Side-chain swaps in an antibody Fv modelled against RlpA

Target, a septal ring lytic transglycosylase RlpA family protein from Acetobacteraceae (possibly a single domain): MPEADARSASSEAMREAGPSQVGVASYYARHFNGRRMANGRPFDPASDTVAHRTLPFGTVVRVTNLSNGISVVGRVQDRGPWTRGRILDVSPRIARDLDMMRSGLARVEVVPVVEVAEARD

Starting Fv: VH: QVQLVQSGAEVKKPGSSVKVSCKASGDSLSGYEISWVRQAPGQGLEWMGGIIPLLDTTNYAPKFQDTVTITADKSTNTVYMEMRSLRSEDTAVYYCASSPVGGPASNAFDPWGQGTLVTVSS VL: QSALTQPASVSGSPGQSITISCTGTSSDFGKLYRVSWYQQHPGKAPKLMIFDFSKRASGVSNRFSGSKSGNTASLTISGLQVEDEADYYCSSFGSRLDTEVFGGGTKLTVL

This is the structural model for those sequences.
């Protein structure tokens, strides 16, 4: 493995903490900027925010764009989407990192994850 | 903007299959779901399933999951619904209909195709 | 029967107002999402009238309005006209199975 940026290595210290879901993701429209999310906080388009119908607020998820294999970590902060086939809405920052901005949609796998301390020697 | 034109009426025998087409014109199907809704004579509307052609992802009502296949040909902006193992109770008008995948009108069906009558008789 | 309950028929006289209800069952629709209303004249495709509970589709008269209270969505037609005689269907997103469900339909008769 090449030397990795310390920030990029943190995603490898995660283990799956629940069942995965596969479905369609979209990203938040610009008019949601600053609107209050279901958890009471204002939406920030540069954040790691995702919306999910049922996962507890604060749940960390790994989102994988199934067309290109790119994974990004997000945090459940909002509810929805309430559209057939859509299982997740992501911030524009996450959408850019997943390389889904042009189409506006991606087929994704979403899995809850938790940090795992490295094993001692 | 988008107009949906369906293939013509069909008469089928029990046990056969039918493939109905739905061609979109006027705009691309990017960002839209195309659904199939049927209506038996004198009966109400019944959602069968749909496809998001951009992602080639399908979703089906459980009743139809084993007998219906929905596909898309993005090069021709055409969606197909194939129903297998036809029975006389599958006699109905079959509509295609468009829904945006996002925004306040998501899930709503507008426009609709003109409908395709499929008659299944022995 | 459908998980969305509509009255089978409703009638009114020209100029009156009528309301058609659409109620979810607690097992399938403990909460309604994105209810739409469709008008269908005989032999014609359905026409979208109302989406997202209360928003009118383009070109739809303001005589048509939609509302929601609890687990019931309502379509109100004011200033009833003979051409309003049609079948009316509600639909809702079924979040458990990720489906769309139509109500059983209501025949509106204008007397």
């Amino acid at each position: 493995m090449p030397e990795a940026d310390a920030r990029s290595a943190s995603s490898e210290a995660m283990r799956e903490a629940g069942p995965s879901q596969v479905g369609v993701a979209s990203y938040y429209a610009r008019h949601f900027n600053g609107r209050r999310m279901a958890n009471g906080r204002p939406f920030d388009p540069a954040s790691d925010t995702v919306a999910h119908r049922t996962l507890p607020f604060g749940t960390v998820v790994r989102v994988t764009n199934l067309s290109n294999g790119i994974s990004v970590v997000g945090r459940v902060q909002d509810r929805g989407p309430w559209t057939r086939g859509r299982i997740l809405d992501v911030s524009p920052r996450i959408a850019r990192d997943l390389d889904m901005m042009r189409s506006g949609l991606a087929r994704v796998e979403v899995v809850p994850v938790v940090e795992v301390a490295e094993a001692r020697d | 903007q988008v107009q949906l034109v369906q293939s013509g009426a069909e008469v089928k025998k029990p046990g056969s299959s039918v493939k109905v087409s739905c061609k979109a014109s006027g705009d691309s199907l990017s960002g839209y779901e195309i659904s199939w809704v049927r209506q038996a004579p004198g009966q109400g509307l019944e959602w069968m399933g749909g496809i998001i052609p951009l992602l080639d992802t399908t979703n089906y009502a459980p009743k139809f999951q084993d007998t219906v296949t929905i596909t898309a040909d993005k090069s021709t902006n055409t969606v197909y619904m194939e129903m297998r193992s036809l029975r006389s109770e599958d006699t109905a008008v079959y509509y295609c209909a468009s829904s945006p995948v996002g925004g306040p009108a998501s899930n709503a069906f507008d426009p609709w195709g003109q409908g395709t009558l499929v008659t299944v008789s022995s | 029967q459908s998980a969305l309950t509509q009255p089978a028929s409703v009638s009114g006289s020209p100029g009156q107002s009528i309301t058609i209800s659409c109620t979810g069952t607690s097992s399938d629709f403990g909460k309604l999402y994105r209810v739409s209303w469709y008008q269908q004249h005989p032999g014609k495709a359905p026409k979208l009238m109302i989406f997202d509970f209360s928003k009118r589709a383009s070109g739809v008269s303001n005589r048509f309005s939609g509302s929601k209270s609890g687990n019931t969505a309502s379509l109100t037609i004011s200033g009833l006209q003979v051409e309003d005689e049609a079948d009316y269907y509600c639909s809702s997103f079924g979040s458990r199975l990720d489906t769309e469900v139509f109500g059983g339909g209501t025949k509106l008769t204008v007397l």

The site is mostly loop, comprising R53, P81–I87, Y28–A29 and S103–L105, with adjoining strand residues including V24, S26, Y27, D89, A106 and R107. Binder residues are marked HC (heavy chain) or LC (light chain) and numbered sequentially along each chain; unmarked residues are the target's. All structures are computed, and every outcome comes from comparing predicted interfaces rather than from measurement.

1. HC S35E replaces a CDR-H1 serine that only grazes R84. The variant is predicted to bind worse than the start, which remains the running best. HC E35 forms a salt bridge with R84, but packing on T83, R86 and R107 is lost elsewhere. R84 already pairs with HC E33 and LC E100, so another acid may crowd it.

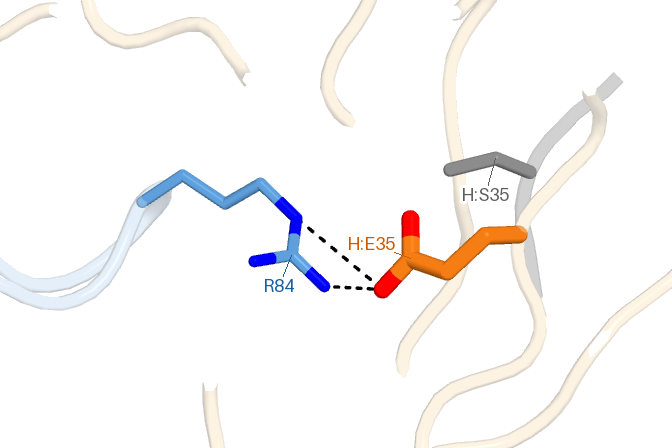
HC S35E beside R84, with the old side chain gray, the new one orange and target residues blue. The close-ups each come from a single predicted structure, whose polar contacts are dashed; only those that persist from model to model count as bonds in the text.

2. LC E100Y changes a CDR-L3 glutamate that lies against R84 and forms a salt bridge with it. This swap is predicted to diminish binding greatly and is dropped. No reliable pose emerges; lost charge pairing and added bulk are both plausible causes.

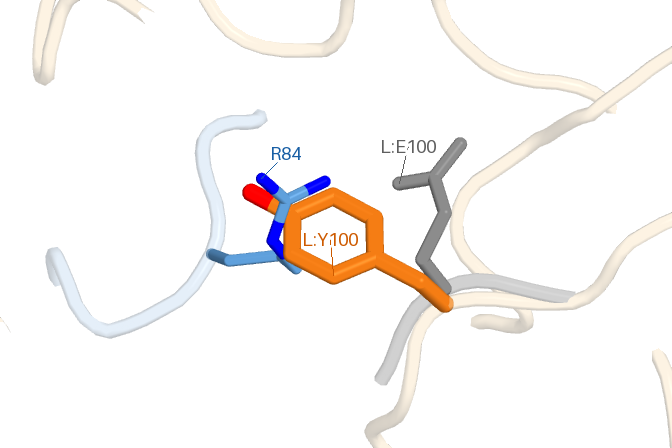
LC E100Y near R84, with the variant laid onto the earlier pose.

3. HC G103Y alters a CDR-H3 glycine with no stable target contact. The variant is expected to be a stronger binder and becomes the running best. The tyrosine packs against Y27, Y28, A29 and D89, and its backbone hydrogen-bonds to S26. Its ring probably helps by covering surface that glycine leaves bare.

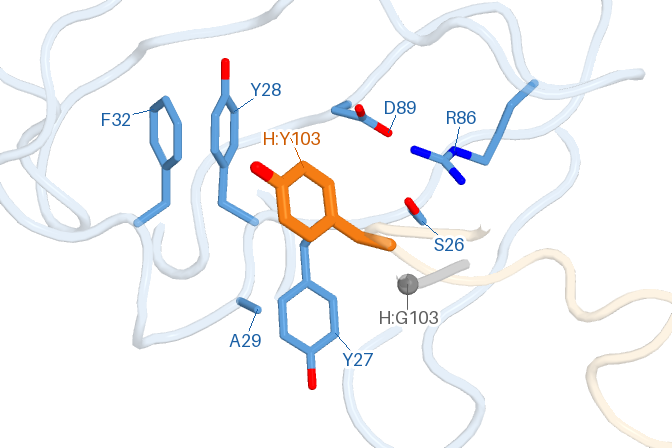
HC G103Y with S26–A29, F32, R86 and D89, the old binder laid onto the new pose.

4. HC V101A and HC Y103G shrink the valine, which touches L105 and hydrogen-bonds to R86 through its backbone, and remove the tyrosine covering Y27–A29. Predicted binding is worse, and neither is kept. HC A101 only brushes its partners, and HC G103 holds no lasting contact. Given variant 3, the missing ring likely explains at least part of the decline.

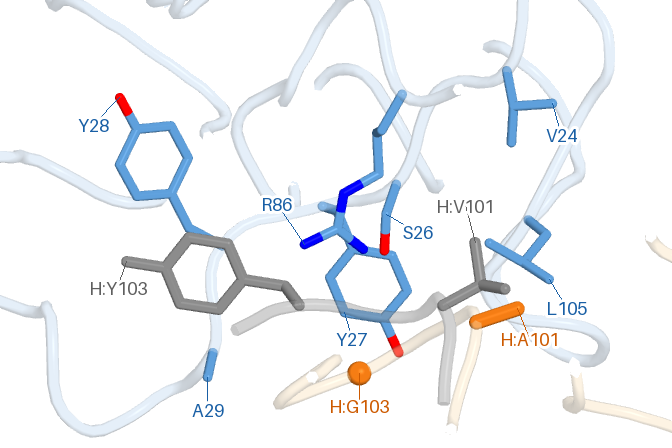
HC Y103G and HC V101A with V24, S26–A29, R86 and L105.

5. HC F109S removes a CDR-H3 ring resting on R84, while LC D98K reverses the charge of an aspartate that pairs with R53 and contacts R84 and G85. The variant is expected to be a much weaker binder and is discarded. Its pose is uncertain. Lysine may be repelled by the arginines, or serine may leave R84 unsupported.

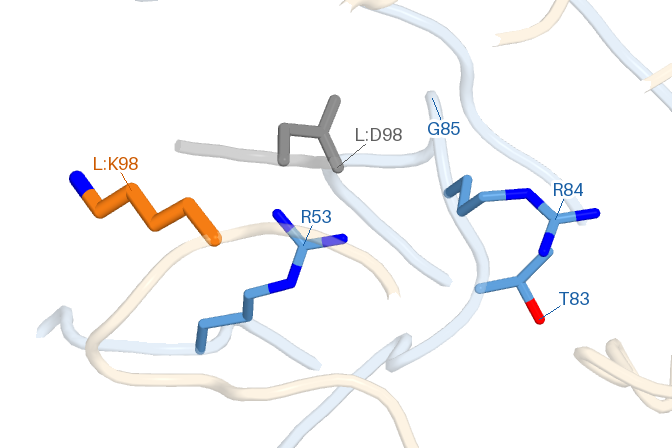
LC D98K with R53, T83, R84 and G85.

6. HC N107A trims a CDR-H3 asparagine that packs on T83 and R84 and hydrogen-bonds to the backbone of W82 and R84. Predicted binding is about the same, so asparagine stays. Alanine retains the T83 contact and a backbone hydrogen bond to R84, suggesting that the amide adds little.

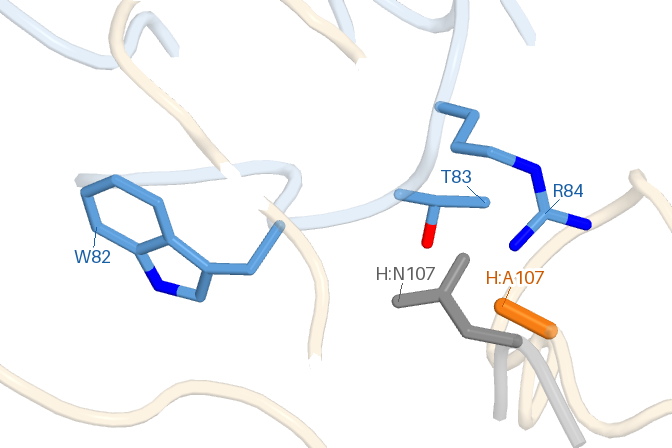
HC N107A with W82, T83 and R84.

7. HC G102L, LC F93L and LC D98L come together. The glycine skims S26, R86 and L105, the phenylalanine contacts R53 and W82–R84, and the aspartate pairs with R53. The combination is predicted to boost binding and becomes the running best. HC L102 packs on G104 and L105, LC L93 on W82 and R84, and LC L98 on G85; HC P104 gains backbone hydrogen bonds to T83 and R86. Added nonpolar contact may outweigh the lost salt bridge, though no swap can be credited alone.

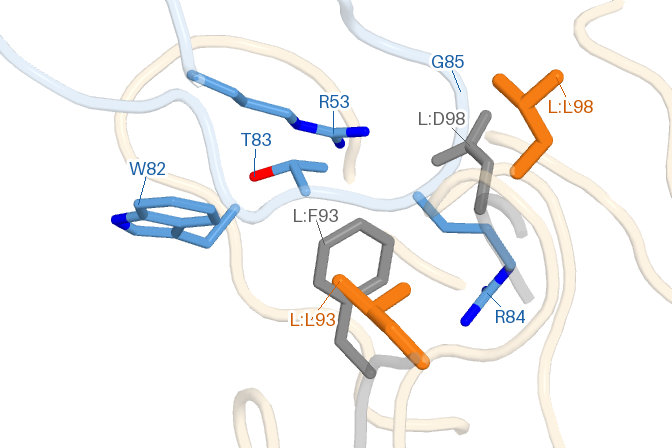
LC F93L and LC D98L with R53 and W82–G85.

8. LC R96I replaces a CDR-L3 arginine at the fringe of R53. No clear change in binding is predicted, and the swap is set aside. Isoleucine is equally peripheral, which probably explains the indifference.

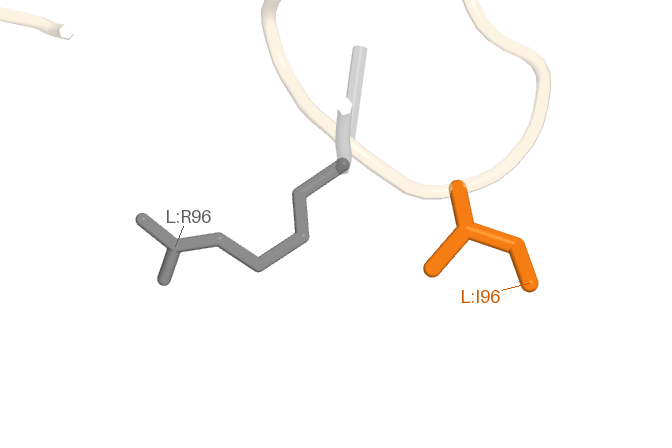
LC R96I, with no target residue close enough to be drawn.

9. LC Y33W enlarges a CDR-L1 ring lying against W82. The variant is expected to bind about as well and is not adopted. Tryptophan contacts the same residue, so either aromatic seems adequate.

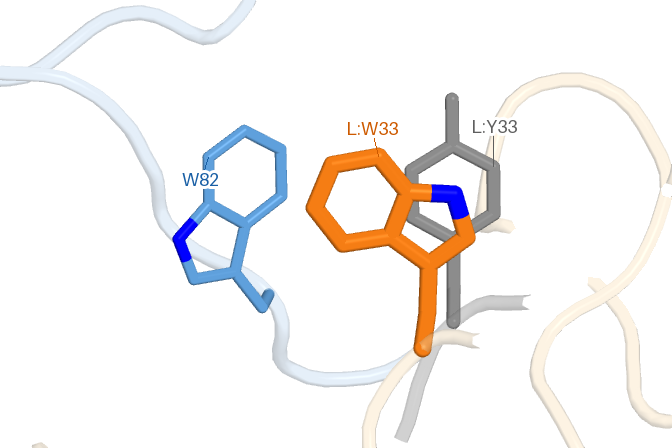
LC Y33W beside W82.

10. HC L54S, in CDR-H2, and HC L102D make two leucines polar; both touch L105, and the latter also G104. The variant is predicted to bind far worse, and both leucines stay. Serine scarcely reaches L105, aspartate only brushes R86, and HC Y103 loses its hydrogen bond to S26. Stripping the hydrophobic cover from L105 is the likely cost.

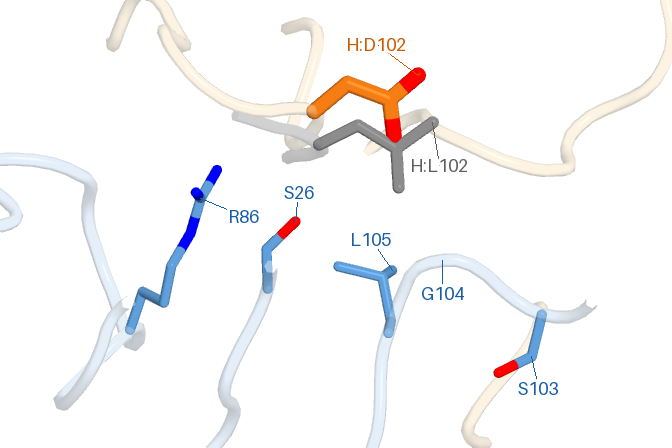
HC L102D with S26, R86 and S103–L105.

11. HC L102I, HC S106L and LC L97F change, respectively, the leucine on G104 and L105, a serine grazing T83, and a leucine contacting R53. Predicted binding is essentially level, and none is carried forward. HC I102 keeps the same partners, HC L106 finds none, and LC F97 adds W82 and G85. HC P104 loses its hydrogen bonds, so gains and losses may cancel.

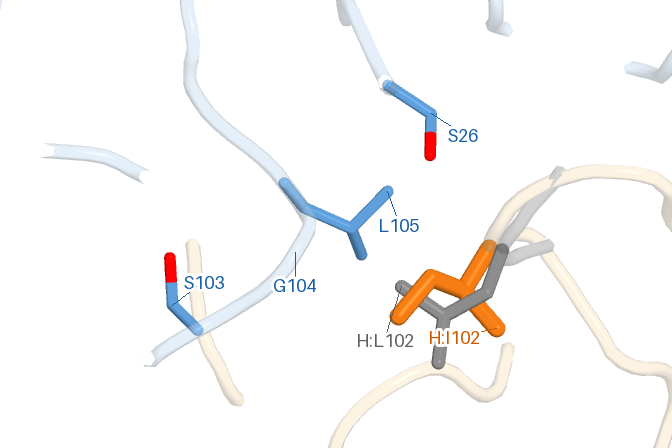
HC L102I with S26 and S103–L105.

12. HC L55Y replaces a CDR-H2 leucine packed on V24, L105 and A106, while HC L102M changes the one on G104 and L105. Together they are predicted to diminish binding and are dropped. Both new residues keep these partners, and the tyrosine adds R107 and a hydrogen bond to the L105 backbone. HC T57 and HC P104 lose contacts, but the decline has no clear structural explanation.

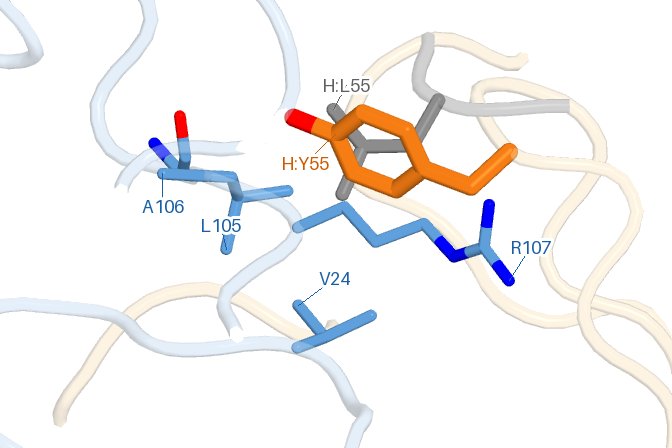
HC L55Y with V24 and L105–R107.

13. HC V101A and HC Y103G again remove side chains touching L105 and Y27–A29, now alongside LC S95K at a serine with no persistent contact. A weaker binder is expected, so the running best stands. Both HC positions make only backbone hydrogen bonds to R86, and the lysine finds no partner. Lost packing is again the probable cause.

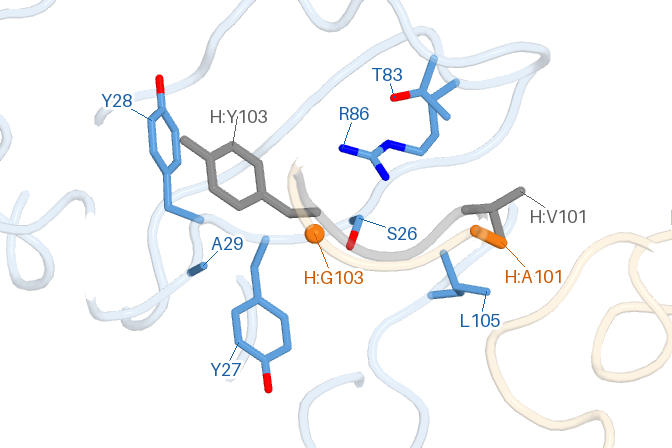
HC Y103G and HC V101A with S26–A29, T83, R86 and L105.

14. LC R34F exchanges a CDR-L1 arginine lying against W82. Binding is predicted to be little changed, and arginine is retained. Phenylalanine also packs on W82, suggesting that contact matters more here than charge.

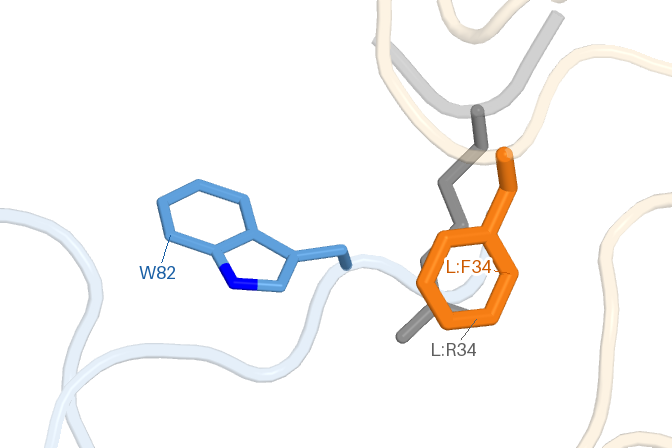
LC R34F beside W82.

15. HC P104G replaces the proline whose backbone hydrogen-bonds to T83 and R86, and LC G94N changes a glycine without steady contact. The variant is predicted to bind better and becomes the running best. Neither new residue holds the target, but HC V101 and LC R34 now reach T83 and the LC S95 backbone bonds to R53, while HC A105 and HC N107 lose contacts. The CDR3 loops may settle differently; neither swap is tested alone.

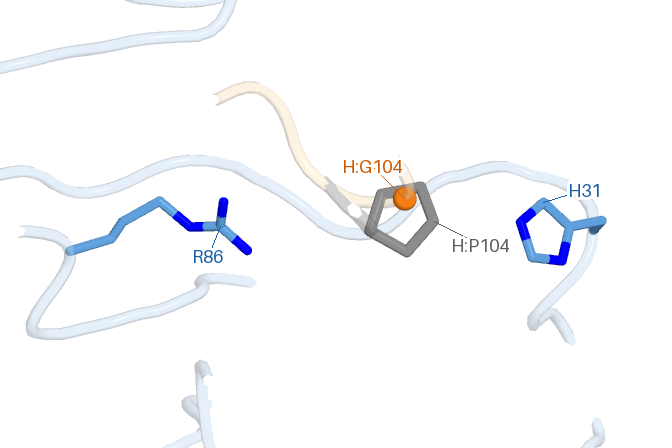
HC P104G with H31 and R86.

The best design overall is variant 15, carrying HC G102L, HC G103Y, HC P104G, LC F93L, LC G94N and LC D98L. It is predicted to bind far better than the start, with a confidently modelled interface.

Final Fv: VH: QVQLVQSGAEVKKPGSSVKVSCKASGDSLSGYEISWVRQAPGQGLEWMGGIIPLLDTTNYAPKFQDTVTITADKSTNTVYMEMRSLRSEDTAVYYCASSPVLYGASNAFDPWGQGTLVTVSS VL: QSALTQPASVSGSPGQSITISCTGTSSDFGKLYRVSWYQQHPGKAPKLMIFDFSKRASGVSNRFSGSKSGNTASLTISGLQVEDEADYYCSSLNSRLLTEVFGGGTKLTVL

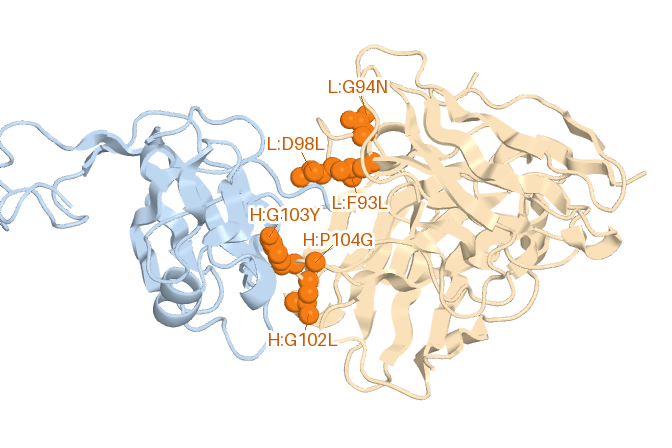
The final complex, with the target pale blue, the binder pale orange and side chains differing from the start as orange spheres.

The predictions favor a binder that holds R84 between the acids HC E33 and LC E100, with HC W47 and HC F109 packed alongside. They favor an aromatic at HC 103 over Y27–A29, and aliphatic residues at HC 54, 55, 101 and 102 around L105. Near W82 and G85, leucines at LC 93 and 98 are compatible with better predicted binding, as is glycine at HC 104 with asparagine at LC 94. HC 107 and LC 33, 34 and 96 tolerate the alternatives tried. Changes to avoid are an extra acid at HC 35, tyrosine at LC 100 and removal of the HC 103 ring. Also disfavored, though tested only in pairs, are polar residues at HC 54 and 102, HC S109 with LC K98, and HC Y55 with HC M102.